# Substitutions in a nanobody designed against Pam3 gp18

The target is the gp18 domain-containing baseplate plug protein of cyanophage Pam3, possibly just one domain of it, and the binder is a 120-residue nanobody. All structures and outcomes here come from computational prediction, not measurement.

Target sequence: MIYITVPDENDSLSQITINETDYNIRFTYNECYDYWSFGLYNSDEEPVVAMTRIVPNFPLFHFYSGGSLPDGVFGCISDTEKVGREAFNEGTAEFVFIPSDEMDE

Starting design: QVQLQESGGGLVQPGGSLRLSCAASGSIDGNFNMGWYRQDPGKGRELVALIFGDGKKVYAGSVKGRFTISRDNAKNTVYLEMSSLKPEDTAVYYCNANREEDDDDVEQFWGQGTQVTVSS

A model of the two together, with the target as the first chain:
């Protein structure tokens, strides 16, 4: 399981390596509706995971690009239903990736 | 509404075993992901084990090979079989159930917790 740092910024783009493949991950915070979103881009800056609202759930993303998805699931661990602006900074929420090879049938 | 009730916690010696149970009341089906989390005082909850709606399972690295998660959909119950227990496994263990709802609403439910203490 990989714990992913969510930067303390309303819009950020960071590099992340998943299963030896480099991606760019974008986090945005919507001040109007008080929610976070993430998106994933390959090394050619093509979207792999469209911007998806972060809620306490596994899996988070439902889909959609024709590109290669990372082999696993993204999720958010949270003490509360609301993942607010400070949730990742305070440690009440954590954004994670679970590789498929860490999942048992 | 779903209510989760944990049981099976207690005091056990190092190397011992425990079985935690989490019974769900209300409408839980195979669309819910269920899991066990644990918490030290003053810290956030750490994932211990997760079982997805499709039956795939995830374990924290510190418990892999020692703990086994399973669910019985007929009884609306999830289990955590803990073996080779260590003092560092001492925590309050919480059951969780969640699923995605339309328009980003999430149904998430927590149990009240059961204490596990591993001490000689």
């Amino acid at each position: 399981m990989i714990y992913i740092t969510v930067p303390d910024e309303n819009d950020s783009l960071s590099q992340i390596t998943i299963n030896e493949t480099d991606y760019n991950i974008r986090f945005t915070y919507n001040e109007c509706y008080d929610y976070w979103s993430f998106g994933l881009y390959n090394s050619d800056e093509e979207p792999v995971v469209a911007m998806t609202r972060i809620v306490p759930n596994f899996p988070l993303f439902h889909f959609y690009s024709g590109g290669s998805l990372p082999d696993g699931v993204f999720g958010c661990i949270s003490d509360t239903e609301k993942v607010g602006r400070e949730a990742f900074n305070e440690g009440t929420a954590e954004f994670v990736f679970i590789p498929s090879d860490e999942m048992d049938e | 509404q779903v209510q989760l009730q944990e049981s099976g916690g207690g005091l056990v010696q190092p190397g011992g075993s425990l079985r935690l149970s989490c019974a769900a009341s209300g409408s839980i089906d195979g669309n819910f992901n269920m899991g066990w989390y644990r918490q030290d005082p003053g810290k956030g909850r750490e994932l211990v084990a997760l079982i997805f709606g499709d039956g795939k399972k995830v374990y924290a690295g510190s418990v892999k090979g020692r703990f086994t998660i399973s669910r019985d959909n007929a009884k609306n119950t999830v289990y955590l079989e803990m073996s080779s227990l260590k003092p560092e496994d001492t925590a309050v263990y919480y059951c969780n159930a969640n699923r995605e709802e339309d328009d980003d609403d999430v149904e998430q439910f927590w149990g009240q917790g059961t204490q596990v203490t591993v001490s000689s």

Residues are numbered sequentially along each chain, without an antibody numbering scheme.

The starting design meets a target surface made mostly of loops. In CDR1, N33 hydrogen-bonds to the backbone of target F58. In CDR2, L50 rests against that phenylalanine, V58 lies on target I98 and M103, and K57 pairs backbone to backbone with target D104. Framework residues Y37 and L47 touch target I77 and M1, respectively.

In CDR3, E100 hydrogen-bonds to target H62, D104 forms a salt bridge with target R53, V106 sits on target V55, and Q108 bonds to the backbone of target S78.

Each variant is compared with the parent, the best design so far. All substitutions are in the binder.

## L50→F

L50→F weakens predicted binding. The parent's CDR2 leucine lies against target F58, whereas the variant has no reliable pose. Aromatic rings can pack well together, but a rigid phenylalanine may not fit the space that leucine fills.

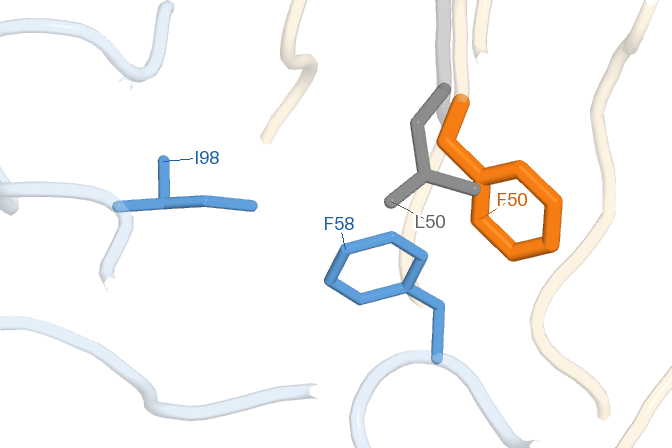
L50→F near target F58 and I98, with the old side chain gray, the new one orange and target residues blue. In every panel, a dashed line is a polar contact in that particular model; the text goes by what most predictions agree on, which may be fewer bonds.

## D103→S

With D103→S, predicted binding is stronger. Neither side chain at this CDR3 position touches the target consistently, so contacts do not explain the gain. Removing a charge from a very acidic loop may help against a target that is itself acidic. This variant becomes the parent.

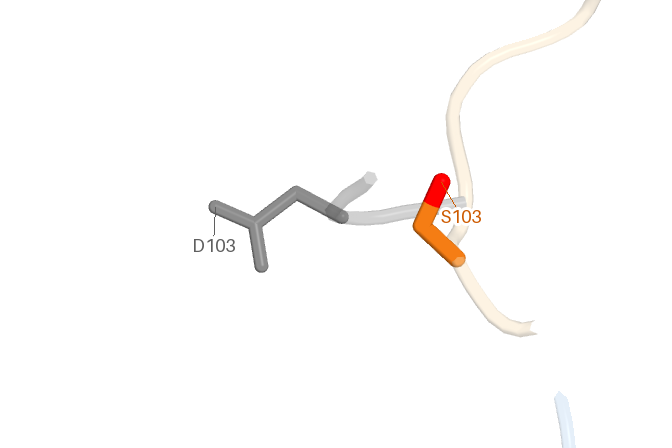
D103→S, with the old binder overlaid on the new pose and no target residue close enough to draw.

## F52→V, Y59→D and D104→L

Together, F52→V, Y59→D and D104→L make predicted binding much weaker. In the parent, F52 covers target F58 and M103, Y59 grazes target D104, and binder D104 forms its salt bridge with target R53. The variant cannot be placed with confidence. A smaller hydrophobic side chain, a new acid near an acid and a lost charge pair are all possible causes.

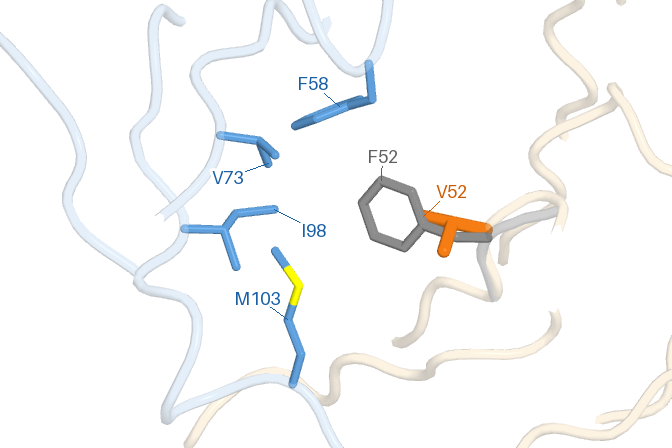
F52→V overlaid on the parent's pose, near target F58, V73, I98 and M103.

## E101→R

E101→R leaves predicted binding essentially unchanged. The CDR3 glutamate only brushes target N57, and arginine finds no lasting partner. Tolerance of a charge reversal suggests a position facing mostly solvent. The parent is kept.

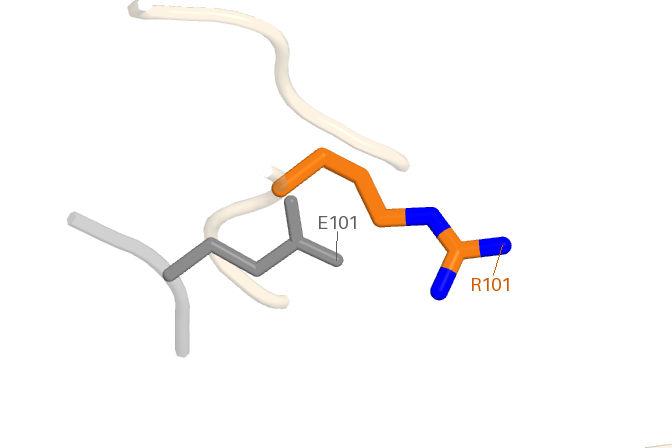
E101→R, with the old binder overlaid on the new pose and no target residue within drawing range.

## G55→Y, V58→D and N98→S

Predicted binding is far weaker with G55→Y, V58→D and N98→S, and the pose is uncertain. The parent's G55 just reaches target D104 and E105, while its N98 skims target P56 and N57. Binder V58 sits on target I98 and M103, a nonpolar patch where aspartate would shed water with little in return. That is a plausible cost, though it is not isolated here.

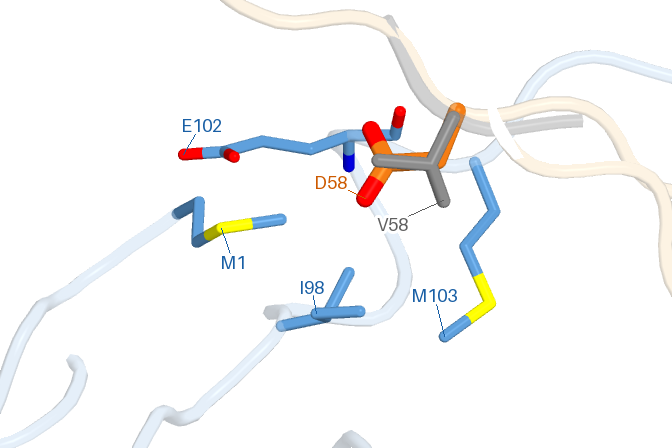
V58→D overlaid on the parent's pose, near target M1, I98, E102 and M103.

## N33→L

N33→L strengthens predicted binding. The CDR1 asparagine's hydrogen bond to the target F58 backbone gives way to leucine packing against target N57 and F58. Burying nonpolar surface here may be worth more than a polar bond that competes with water.

Contacts shift elsewhere too. Binder L47 reaches target I77, and binder Q108 gains contact with target T80 and a backbone hydrogen bond to target E81, while binder R45 leaves target D79. The new parent carries L33 and S103.

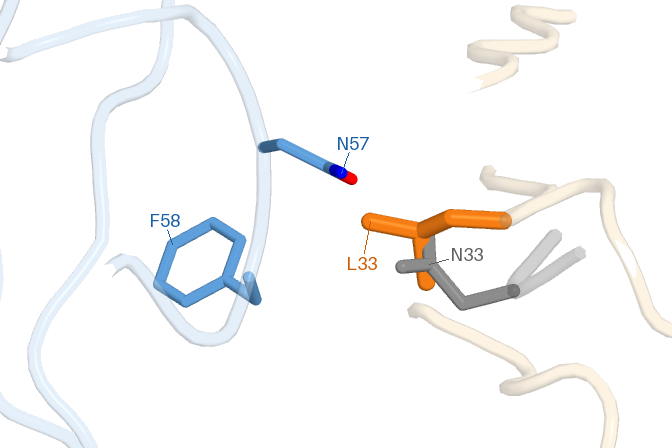
N33→L beside target N57 and F58.

## D104→I

After D104→I, predicted binding is much weaker. In the current parent, the aspartate lies against target R53, though without the earlier salt bridge. Isoleucine yields no trustworthy pose, so it is unclear whether charge, bulk or loop shape is responsible.

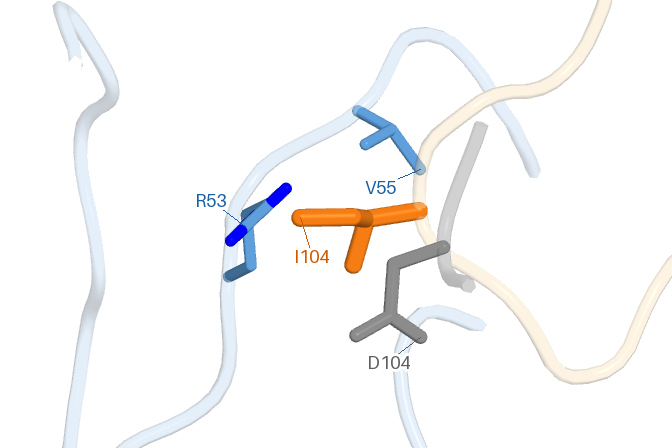
D104→I overlaid on the parent's pose, near target R53 and V55.

## V58→L

V58→L sharply weakens predicted binding. Valine fits against target I98 and M103, but with leucine the model finds no dependable arrangement. Both are hydrophobic, so the site probably selects for shape: leucine is longer and branches farther from the backbone.

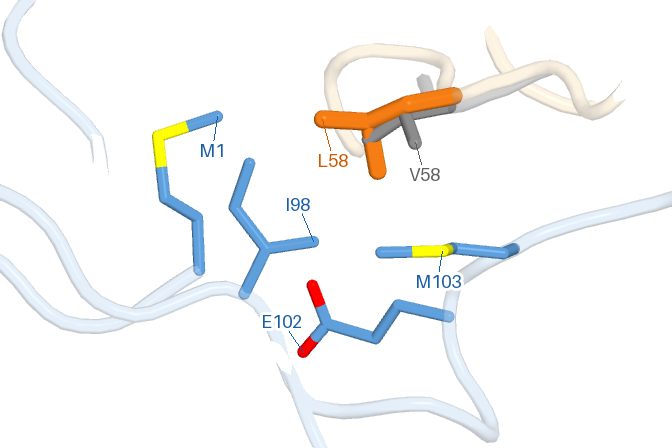
V58→L near target M1, I98, E102 and M103.

## V106→F

Predicted binding becomes far weaker with V106→F. The CDR3 valine nestles against target V55 and P56, and the variant's placement is unreliable. Phenylalanine keeps the nonpolar character but may be too large for this spot.

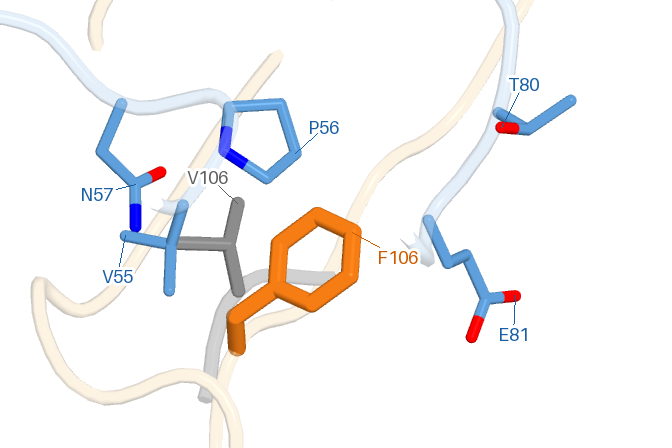
V106→F near target V55, P56, N57, T80 and E81.

## V106→H

V106→H makes predicted binding much weaker. Histidine keeps the contact with target V55, adds one with target N57, and hydrogen-bonds to the backbone of target P56. However, binder L33 loses target N57, and binder Q108 loses both its contact with target T80 and its backbone bond to target E81. The ring seems to gain local interactions by disturbing the wider fit.

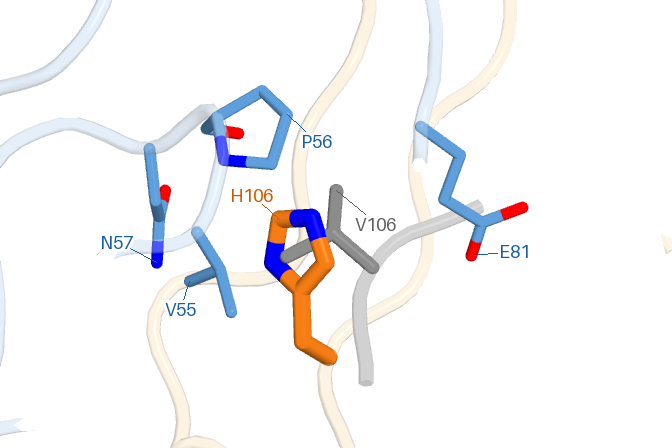
V106→H near target V55, P56, N57 and E81.

## K57→T

With K57→T, predicted binding is far weaker and the pose is in doubt. The CDR2 lysine bonds to target D104 through its backbone, which threonine could also do, so that contact does not explain the loss. Threonine's branching may alter the backbone's shape, or the positive charge may be missed near the target's acidic tail.

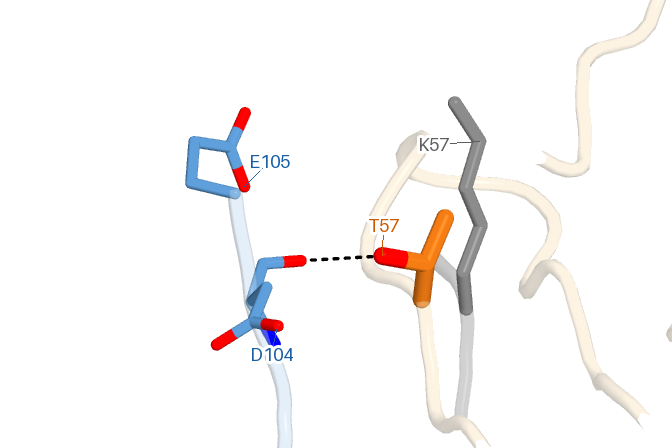
K57→T beside target D104 and E105.

## D104→N

D104→N greatly weakens predicted binding. Aspartate rests on target R53, whereas asparagine only grazes target V55. Binder E100 picks up target P59, but binder L33 loses target N57, and binder Q108 loses target T80 and its bond to the target S78 backbone. Since the two side chains are similar in size, charge or hydrogen bonding may help position CDR3 in this parent.

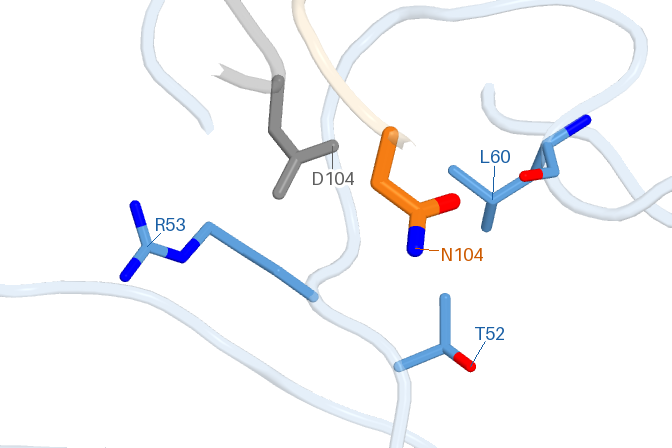
D104→N near target T52, R53 and L60.

## G55→A, K57→G and N98→P

The combination of G55→A, K57→G and N98→P gives much weaker predicted binding. The parent's G55 and N98 touch the target only lightly, and its K57 pairs with the backbone of target D104. No convincing pose emerges for the variant. Each substitution changes backbone flexibility, so any of them could reshape a loop.

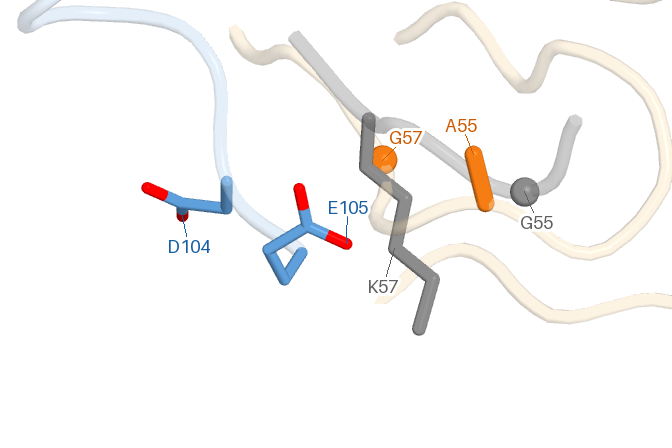
K57→G and G55→A overlaid on the parent's pose, near target D104 and E105.

## D105→E

Predicted binding is far weaker after D105→E. The CDR3 aspartate makes only glancing contact with target R53, and glutamate leaves the pose unresolved. The charge is retained, and so slight a contact does not account for so large an effect.

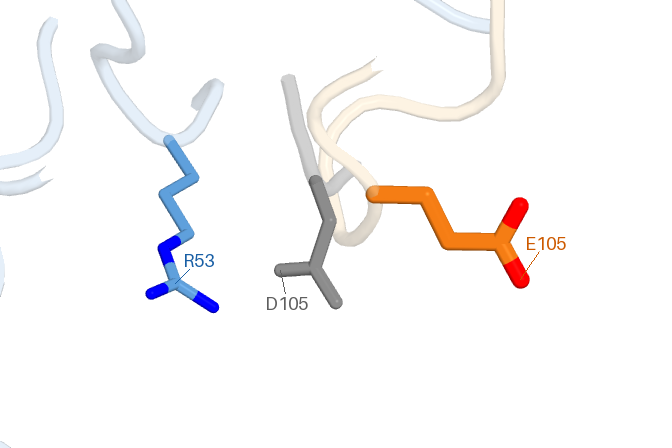
D105→E near target R53.

## V106→T

V106→T makes predicted binding much weaker, with no reliable pose. Threonine nearly matches valine's shape but would bring a hydroxyl to the contact with target V55 and P56. Taken with phenylalanine and histidine, this suggests that the position needs to be both compact and nonpolar.

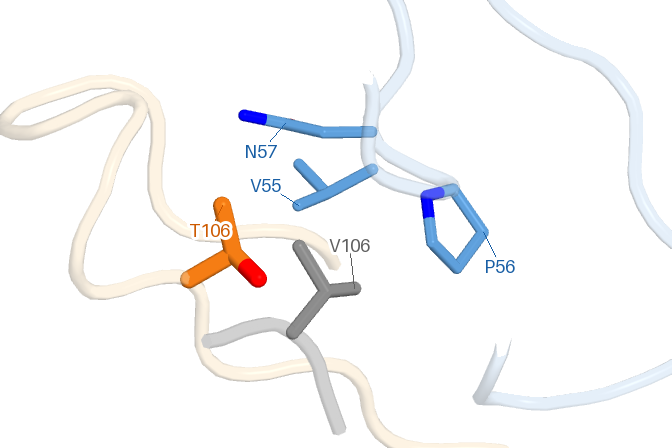
V106→T near target V55, P56 and N57.

## L50→N, V58→K and S103→A

With L50→N, V58→K and S103→A, predicted binding is far weaker, and the complex cannot be modelled confidently. Polar side chains replace the leucine on target F58 and the valine on target I98 and M103. These seem likelier causes than changing S103, which just brushes target R53, but the effects cannot be separated.

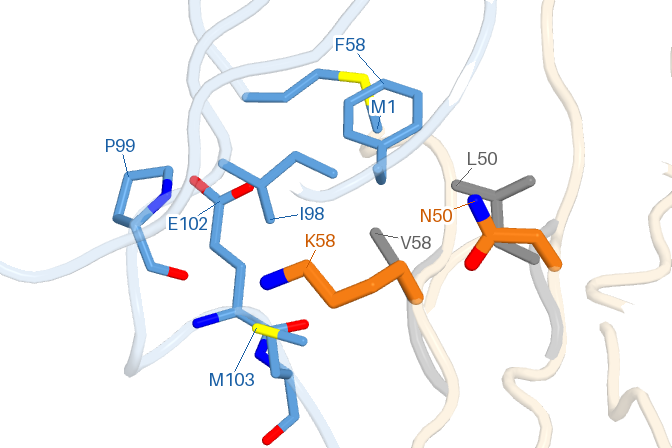
V58→K and L50→N overlaid on the parent's pose, near target M1, F58, I98 and M103.

## F52→M, D104→V and E107→K

F52→M, D104→V and E107→K together make predicted binding stronger. The partners stay the same: M52 lies on target F58 and M103, V104 on target R53, and K107 at the fringe of target E81. Flexible methionine may fit more closely, valine can rest against arginine's aliphatic stem, and removing two acids while adding a lysine may suit the acidic target.

No single substitution can be credited. Given the isoleucine and asparagine results, valine at 104 may depend on its exact shape or on the accompanying changes. All three are carried forward.

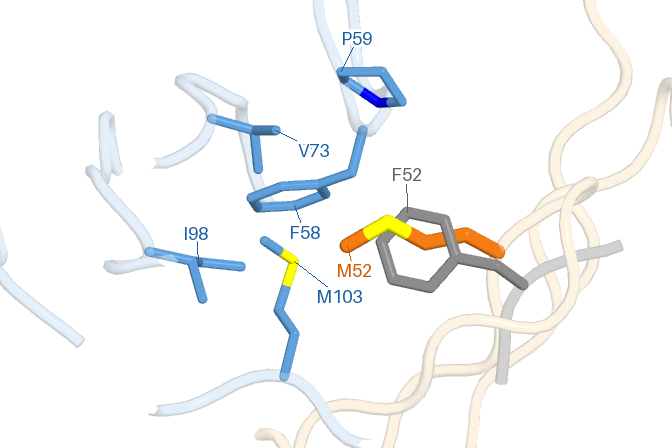
F52→M near target F58, P59, V73, I98 and M103.

## The final design

The best design overall carries N33→L, F52→M, D103→S, D104→V and E107→K. Its predicted binding is much stronger than the starting design's, and its interface is modelled with confidence.

Final sequence: QVQLQESGGGLVQPGGSLRLSCAASGSIDGNFLMGWYRQDPGKGRELVALIMGDGKKVYAGSVKGRFTISRDNAKNTVYLEMSSLKPEDTAVYYCNANREEDSVDVKQFWGQGTQVTVSS

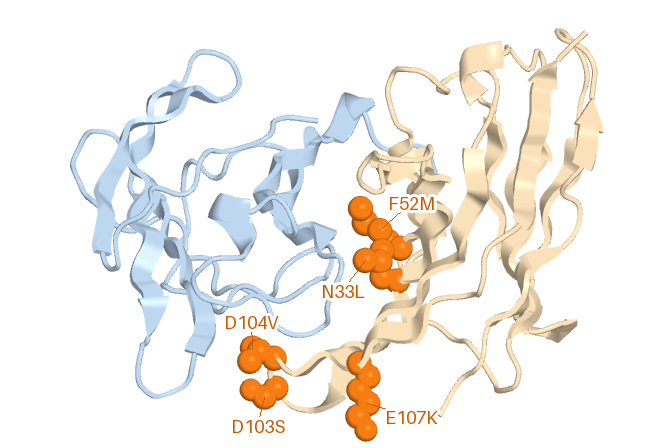
The whole final complex, with the target pale blue, the binder pale orange and side chains that differ from the start as orange spheres.

## What this target wants

The predictions favor nonpolar side chains of well-matched size. Binder L33, L50 and M52 gather around target F58, binder V58 covers target I98 and M103, and binder V106 meets target V55. Framework Y37 and L47 extend the contact to target I77.

Hydrogen bonds to the target's backbone complete the modelled interface: binder K57 to target D104, binder N98 to target P56, binder Q108 to target S78, T80 and E81, and binder W110 to target D79.

The predictions also favor a less acidic CDR3, but only selectively. Serine helps at 103, charge reversal at 101 makes little difference, and the only improvement involving 104 comes with valine in combination. They argue against larger side chains at binder positions 50, 58 and 106, polar ones at 106, and assuming that K57 or D105 can be changed freely because their side chains appear to do little.